# Substitutions in an antibody Fv modelled against a Streptomyces peptidase M41 domain-containing protein

The target was a peptidase M41 domain-containing protein from Streptomyces.

Target sequence, possibly a single domain: MTRRLLAEHEAAHAVVAAHYGQTVDSIRVGQQQGETRYSGTATPREHAAISAAGDLFNRELGTVRYEDFGCGDLADIEREHGLHALWRANRDARAVLVGQRQLVLDLADRLMDTPVLQLG

Starting Fv, numbered sequentially along each chain: VH: QVQLVQSGAEVKKPGASVKVSCKAFGYIFLNYAIHWVRQAPGQGLEWVGWIVPQFGLARYAQKFQGRVTMTRDTSISTAYMELSRLRSDDTAVYYCARSLGFGASGALGYWGQGTMVTVSS VL: DIQMTQSPSSVSASVGDRVTIACQASQSIGYNLNWYQQRPGKAPQLLIYKANTLQSGVPSRFSGSGSGTDFTLTINSLQPEDFATYYCQQDVGGTLTFGGGTKLEIK

Structure prediction before any mutation:
């Protein structure tokens, strides 16, 4: 995953977390990995949407071509209850991120220049 | 009850800077963007930019790029707009306004009372 | 930047009249269009967001319609407090642009 893809990925986590009233404590974009730390009283459903946000933004809303690796096989392996919860998490994240796309991109731009943001 | 209270009127000379404050009450400051909108006497509304307090992240209208800085102090729930290298056509009422929802996009649901900034020689 | 053109720039009307105000975007903005009322000497107030949703506390005589590039604010049965300046505003792409305003005056 390129630095830009990581930056957008972590920014998306942060934006969805903030949308649900969480305090975003820090955002980090490293060489191969990123991290968004947040705290608060999010519900399990909200946590799931926050968790889904990064990959969803990269797949559907990002500025860099996202290569799709083997997504078909995941459906064959997963339980219907797990698949339903994943669909809901993706739907919830999408609803937030579509309206906040430019905020994610602007935050990603900041992370390209300042790869560690201490916020909260 | 959401309320935005701005700093008082300012009179400045060309070339100076002005910093207008906007103190927020009645909501969680980190959860909503603050926009700045100005209105010259007898004229329409002009968007200056926004800040998202959660991230300290700001975006400015192209016209103001390089002359405006938007900041905030989360410990006192206050946003600031500083405009530098003032000229007479910067004379306007400057409003802060809060978006309806989180993030920088959306409708401006709550407005401060406005701050008159007069730039004259 | 997306330009917003309002028409007319002013309109004269009487209490009880029905008035429409038009707003046109230079490119499609979907439903991302908001309407504001500004009385003399006061800050603007949000009337309608997302083209057709009334803000809380706004009387039902106000309505918005349109999508894409063409939008309309309608005021049915004008009241004395409705004589003000009205602005449309787009909020697409992380920037905001206002229309030039329409001054609604008492005839």
């Amino acid at each position: 995953m390129t630095r830009r893809l990581l930056a957008e990925h972590e920014a998306a986590h942060a934006v969805v977390a903030a949308h649900y009233g969480q305090t975003v404590d820090s955002i980090r974009v490293g060489q191969q990995q990123g991290e968004t730390r947040y705290s608060g009283t999010a519900t399990p459903r909200e946590h799931a949407a926050i968790s889904a946000a990064g990959d969803l933004f990269n797949r559907e809303l990002g500025t860099v071509r996202y290569e799709d690796f083997g997504c078909g096989d995941l459906a064959d392996i997963e339980r219907e209850h797990g698949l339903h919860a994943l669909w809901r998490a993706n739907r919830d994240a999408r609803a937030v991120l579509v309206g906040q796309r430019q905020l994610v991109l602007d935050l990603a731009d900041r992370l390209m220049d300042t790869p560690v943001l201490q916020l909260g | 009850q959401v309320q935005l209270v701005q700093s008082g009127a300012e009179v400045k000379k060309p070339g100076a800077s002005v910093k207008v404050s906007c103190k927020a009450f009645g909501y969680i400051f980190l959860n909503y963007a603050i926009h700045w909108v100005r209105q010259a006497p007898g004229q329409g509304l002009e968007w200056v930019g926004w800040i998202v307090p959660q991230f300290g992240l700001a975006r400015y209208a192209q016209k103001f790029q390089g002359r405006v800085t938007m900041t905030r102090d989360t410990s006192i729930s206050t946003a600031y707009m500083e405009l530098s290298r003032l000229r007479s056509d910067d004379t306007a009422v400057y409003y802060c306004a809060r978006s309806l929802g989180f993030g920088a996009s959306g409708a401006l649901g709550y407005w401060g009372q406005g701050t008159m900034v007069t730039v004259s020689s | 930047d997306i330009q917003m053109t309002q028409s007319p720039s002013s309109v004269s009307a009487s209490v009880g009249d029905r008035v429409t105000i038009a707003c046109q975007a230079s490119q499609s903005i979907g439903y991302n269009l908001n309407w504001y009322q500004q009385r003399p000497g006061k800050a603007p107030q949000l009337l309608i967001y997302k083209a057709n949703t009334l803000q809380s506390g706004v009387p039902s005589r106000f309505s918005g319609s349109g999508s894409g590039t063409d939008f309309t604010l309608t005021i049915n049965s004008l009241q004395p407090e409705d004589f003000a300046t009205y602005y449309c505003q787009q909020d697409v792409g992380g920037t905001l642009t206002f229309g030039g305003g329409t001054k609604l005056e008492i005839k």

Every structure and binding effect described here was predicted by computation, and none was measured.

## The heavy-chain CDR-H3 and CDR-H2 loops

Design 1 introduced heavy Ala104→Pro in CDR-H3, where the alanine had only grazed target Gln100. Under this substitution the predicted interface became stronger, and the design replaced the starting Fv as the incumbent, the best so far and the basis for further substitutions. The proline packed against target Leu103. Its ring probably offered this helical leucine more nonpolar surface, and may also have stiffened the loop.

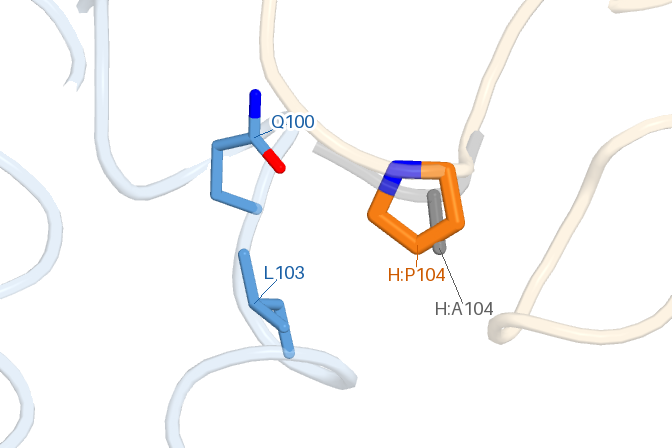
Heavy Ala104→Pro beside target Gln100 and Leu103, with the old side chain in gray, the new one in orange and target residues in blue. Throughout, dashed lines are the polar contacts of just the one model drawn; some don't hold up in repeat predictions, and the text doesn't count them.

Design 2 combined heavy Gln54→Val + Phe55→Gln + Gly56→Tyr in CDR-H2. Heavy Phe55 had nestled among target Ala14, Val15, Val24, Leu107 and Leu119, while heavy Gln54 had skimmed the surface around target Gln22 and heavy Gly56 had brushed target Arg110. Against the incumbent, the variant lost heavily on predicted affinity and was discarded. It could not be placed reliably on the target, so its contacts were unknown. Putting a polar amide into a hydrophobic patch was a plausible cause, although the substitutions were not tested separately.

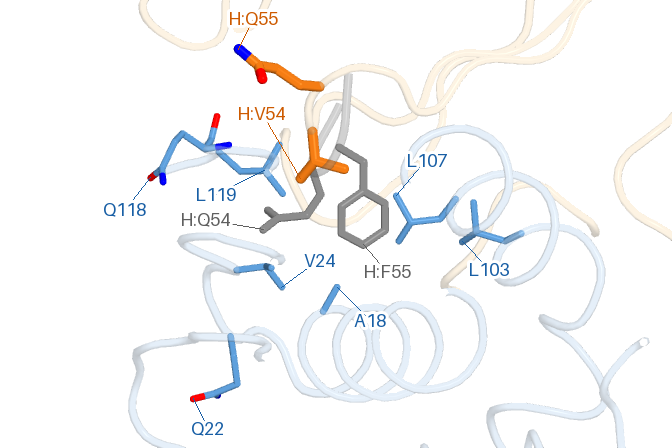
Heavy Gln54→Val + Phe55→Gln, superimposed on the incumbent's pose, near target Gln22, Val24, Leu107 and Leu119.

Design 3 carried heavy Gln54→Phe + Phe55→Leu + Leu57→Val. The first two positions faced the surface just described, and heavy Leu57 had rested against target Asp106, Leu107 and Arg110. These substitutions severely compromised computed affinity, and the incumbent stood. No dependable binding geometry emerged. All the new side chains were nonpolar, which suggested that this loop needed a particular size and shape as well as hydrophobicity.

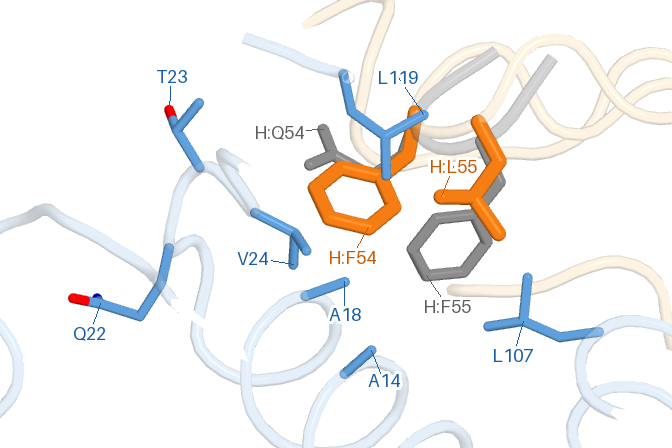
Heavy Gln54→Phe + Phe55→Leu, superimposed on the incumbent's pose, near target Ala14, Gln22, Val24 and Leu107.

Design 4 made the single substitution heavy Phe102→Gly in CDR-H3, whose ring had lain against target Ala18, His19 and Leu103. It was predicted to be a much poorer binder and was not kept. The glycine made only glancing contact with target Gln100, and new packing of heavy Phe55 against target Leu103 did not compensate. The likely cost was the buried surface of the ring, perhaps compounded by a looser backbone.

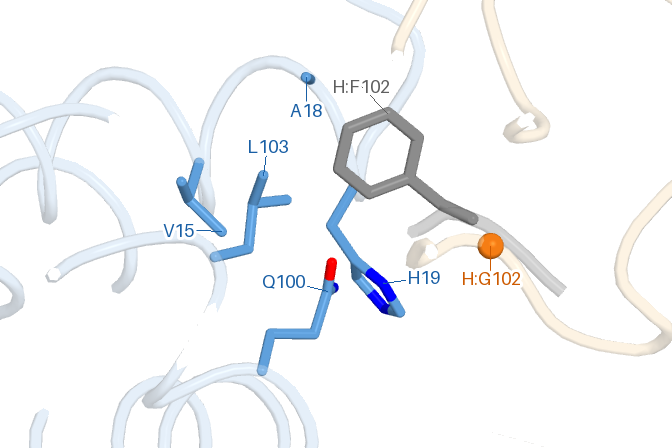
Heavy Phe102→Gly with target Val15, Ala18, His19, Gln100 and Leu103.

## CDR-L3 and the heavy-chain contacts around target Gly99 to Leu103

Design 5 tested light Gly93→Thr in CDR-L3, at a position in marginal contact with target Gln102. Here predicted binding held about steady, and the incumbent kept its glycine. The threonine engaged target Gln102 no more closely, so the position appeared to tolerate a small side chain without profiting from it.

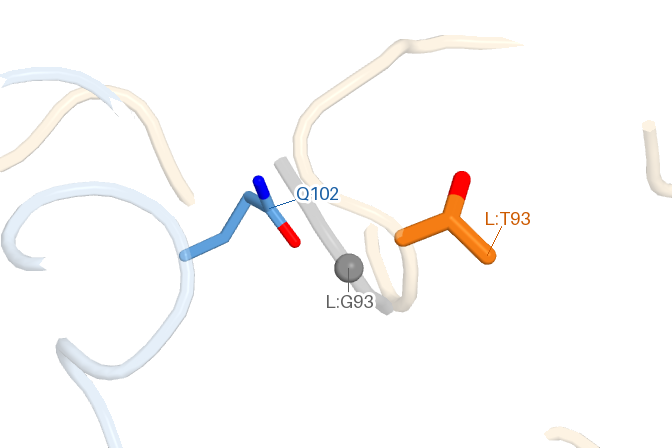
Light Gly93→Thr beside target Gln102.

Design 6 combined heavy Leu30→Lys + heavy Ser105→Asn + light Val92→Ile. The serine, in CDR-H3, had lightly touched target Gly99, whereas the CDR-H1 leucine and CDR-L3 valine had no persistent contact. Under these substitutions the modelled interface grew stronger, and all three were carried forward. Heavy Lys30 lay against target Thr23 and hydrogen-bonded to it, heavy Asn105 bonded to the backbone of target Gly99, and light Ile92 remained unengaged. The added polar contacts may have supplied the gain, but no single substitution could be credited.

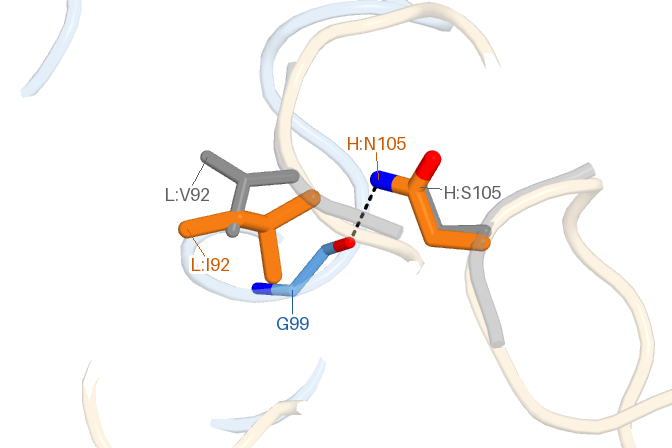
Heavy Ser105→Asn + light Val92→Ile with target Gly99.

Design 7 applied heavy Phe102→Gly to the new incumbent, in which the ring still met target Ala18, His19 and Leu103. Against that incumbent, the variant lost by a wide margin on predicted affinity and was dropped. The glycine held no lasting contact, although heavy Phe55 gained packing against target Ala18. The same result in two backgrounds argued that the other contacts could not replace this ring.

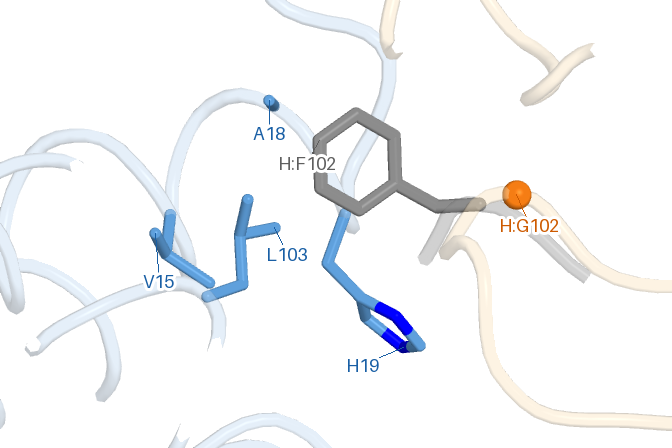
Heavy Phe102→Gly with target Val15, Ala18, His19 and Leu103.

Design 8 introduced light Gly94→Ala in CDR-L3, where the glycine had just reached target Gln102. The substitution boosted computed affinity, and this design became the incumbent. The alanine packed against target Gln102, while heavy Asn105 lost its hydrogen bond to the backbone of target Gly99. The methyl group probably filled a small gap or steadied the loop enough to outweigh that loss.

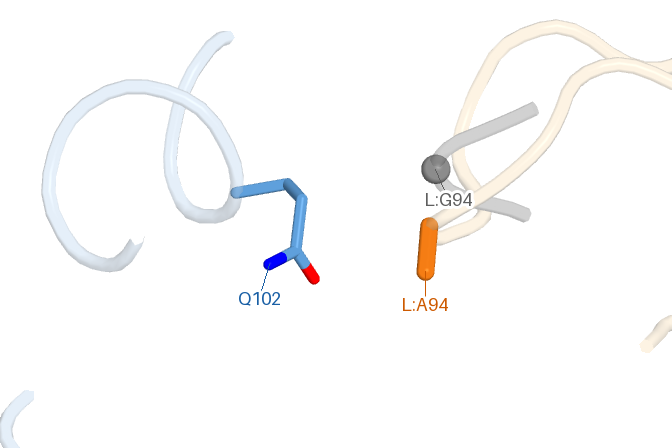
Light Gly94→Ala beside target Gln102.

## The heavy-chain hydrophobic core and its polar rim

Design 9 tested heavy Pro104→Glu, replacing the ring that had rested on target Leu103. The prediction marked it as a far weaker binder, so the proline stayed. The glutamate only brushed target Gln100, heavy Trp50 lost its packing against target Leu103, and heavy Asn105 lost a backbone hydrogen bond to target Gln100. A flexible, charged side chain apparently suited this nonpolar site poorly and unsettled its neighbours.

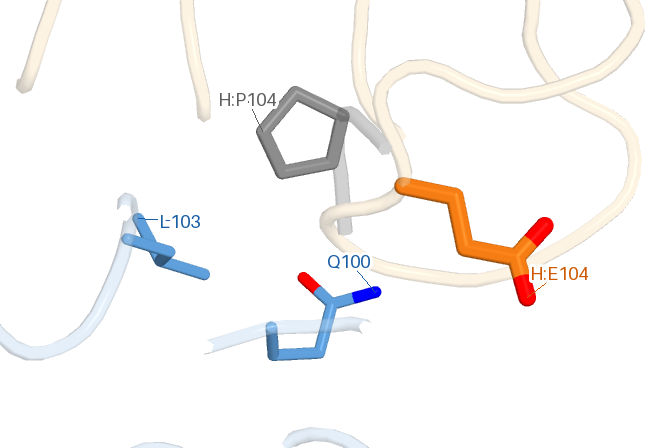
Heavy Pro104→Glu with target Gln100 and Leu103.

Design 10 combined heavy Gly56→Gln + Phe102→Gln + Gly103→Tyr. The backbone of heavy Gly56 had hydrogen-bonded to target Arg110, heavy Phe102 had covered target Ala18, His19 and Leu103, and heavy Gly103 had grazed target Gln100 and Leu103. Here predicted binding fell sharply, and the incumbent was retained. Heavy Gln56 preserved the backbone bond, heavy Tyr103 packed against target Gly99 and Gln100, and heavy Phe55 reached target Ala18. However, heavy Gln102 scarcely met target His19, and heavy Trp50, Val52 and Phe55 all lost their packing against target Leu103. Removal of the heavy Phe102 ring probably contributed, given the glycine results, though the other substitutions may have shared the blame.

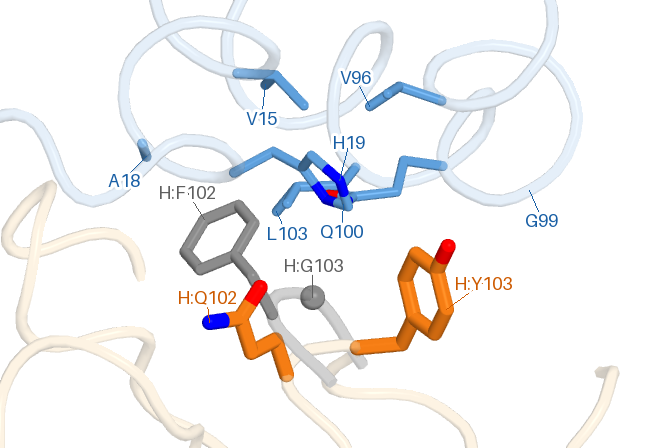
Heavy Phe102→Gln + Gly103→Tyr near target Ala18, His19, Gly99, Gln100 and Leu103.

Design 11 introduced heavy Arg59→Asp in CDR-H2. The arginine had lain along target Gln102 and formed a salt bridge with target Asp106. Under this substitution the computed interface became much weaker, and the arginine was kept. The new aspartate sat close to target Asp106, and heavy Val52 lost its packing against target Leu103. Exchanging an attractive charge pair for a repulsive one was the most likely explanation.

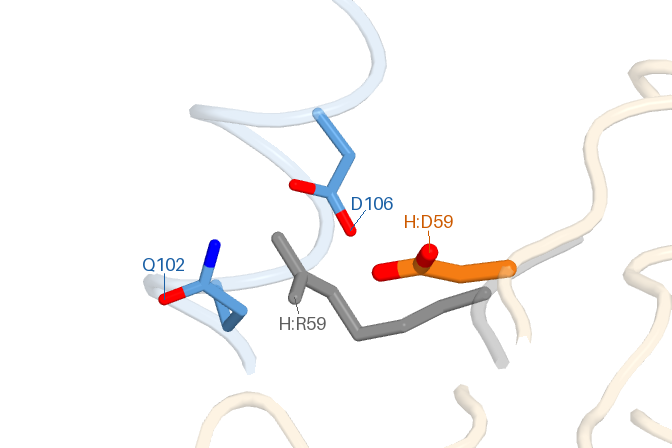
Heavy Arg59→Asp with target Gln102 and Asp106.

Design 12 carried heavy Asn31→Tyr + Phe102→Trp + Pro104→Ile. The asparagine, in CDR-H1, had skimmed target Gly21, the phenylalanine had met target Ala18, His19 and Leu103, and the proline had also leaned on that leucine. Against the incumbent, the variant lost on predicted affinity and was set aside. Heavy Tyr31 packed against target Gly21 and bonded to its backbone. Heavy Trp102 extended the ring's contacts to target Val15 and Gln100, and heavy Ile104 held target Leu103 while adding a backbone bond to target Gln100. Among other shifts, heavy Val52 and Phe55 ceased to pack against target Leu103. The many new contacts did not explain the decline, although the bulkier residues may have disturbed the fit around that leucine.

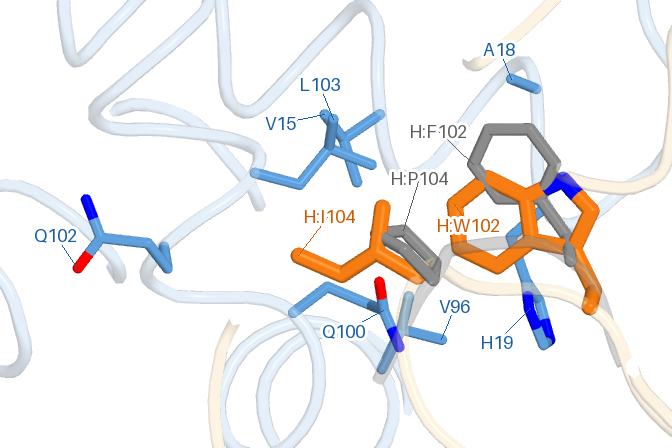
Heavy Phe102→Trp + Pro104→Ile near target Val15, Ala18, His19, Gln100 and Leu103.

Design 13 tested heavy Asn31→His alone, again replacing the residue that skimmed target Gly21. The substitution left expected affinity essentially unchanged and was not adopted. The histidine packed against target Gly21, heavy Lys30 regained a hydrogen bond to target Thr23, and light Ile92 settled against target Gly99. These peripheral contacts seemed to bring little net benefit.

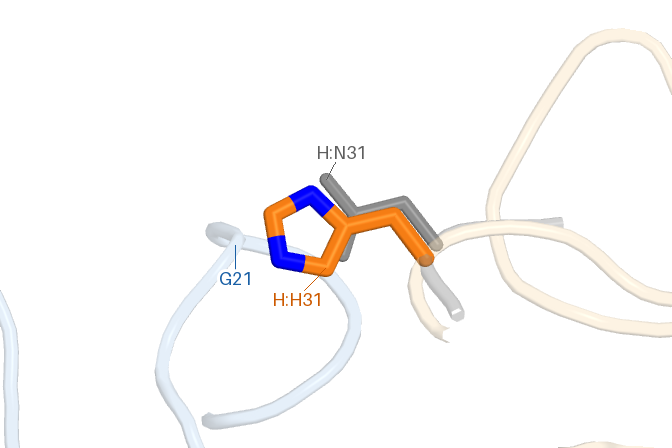
Heavy Asn31→His beside target Gly21.

Design 14 combined heavy Val52→Leu + Phe55→Ile + Asn105→Arg. The valine had packed against target Leu103, the phenylalanine against target Ala14, Val15, Val24, Leu103, Leu107 and Leu119, and the asparagine had made a backbone hydrogen bond to target Gln100. The variant was predicted to be a much worse binder and was not retained. Its position on the target was too uncertain to assign contacts. As in designs 2 and 3, loss of the heavy Phe55 ring was a reasonable suspect, but its effect was never isolated.

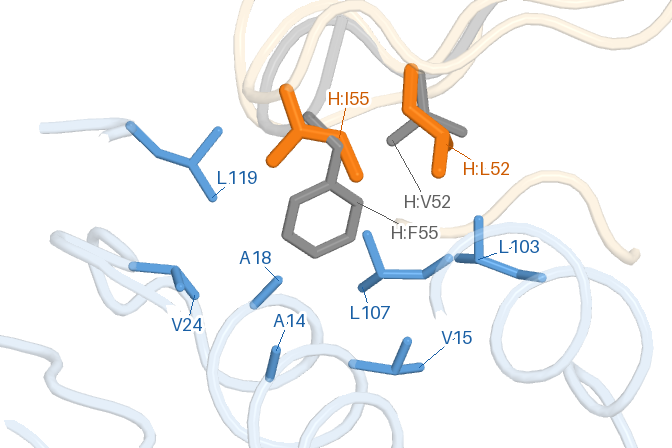
Heavy Val52→Leu + Phe55→Ile, superimposed on the incumbent's pose, near target Val15, Val24, Leu103, Leu107 and Leu119.

## The interface as a whole

Design 8 was the best overall and was predicted to bind far better than the starting Fv. It carried heavy Leu30→Lys + Ala104→Pro + Ser105→Asn and light Val92→Ile + Gly94→Ala.

Final sequence: VH: QVQLVQSGAEVKKPGASVKVSCKAFGYIFKNYAIHWVRQAPGQGLEWVGWIVPQFGLARYAQKFQGRVTMTRDTSISTAYMELSRLRSDDTAVYYCARSLGFGPNGALGYWGQGTMVTVSS VL: DIQMTQSPSSVSASVGDRVTIACQASQSIGYNLNWYQQRPGKAPQLLIYKANTLQSGVPSRFSGSGSGTDFTLTINSLQPEDFATYYCQQDIGATLTFGGGTKLEIK

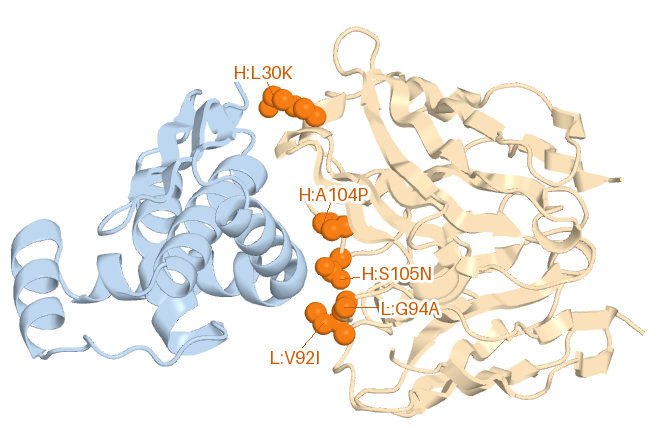
The final complex, with the target in pale blue, the binder in pale orange and side chains that differ from the start as orange spheres.

The predictions favored a hydrophobic core built on two phenylalanines. Heavy Phe55 occupied the patch around target Val15, Val24, Leu107 and Leu119, and heavy Phe102 covered target Ala18 and His19. Both joined heavy Trp50, Val52 and Pro104 around target Leu103, with heavy Leu57 alongside on target Leu107. Single substitutions directly supported phenylalanine at heavy 102 and proline at heavy 104, whereas the case for heavy Phe55 rested on its contacts and on combined substitutions.

Around this core, the predictions favored a positively charged arginine at heavy 59 opposite target Asp106 and a small alanine at light 94 against target Gln102. Hydrogen bonds involving backbone atoms linked heavy Gln54, Gly56 and Asn105 to target Gln22, Arg110 and Gln100, respectively. Histidine at heavy 31 and threonine at light 93 were tolerated without benefit. The predictions disfavored removing either phenylalanine ring, placing an acidic residue at heavy 59 or 104, and adding bulk that gained contacts elsewhere at the expense of packing around target Leu103.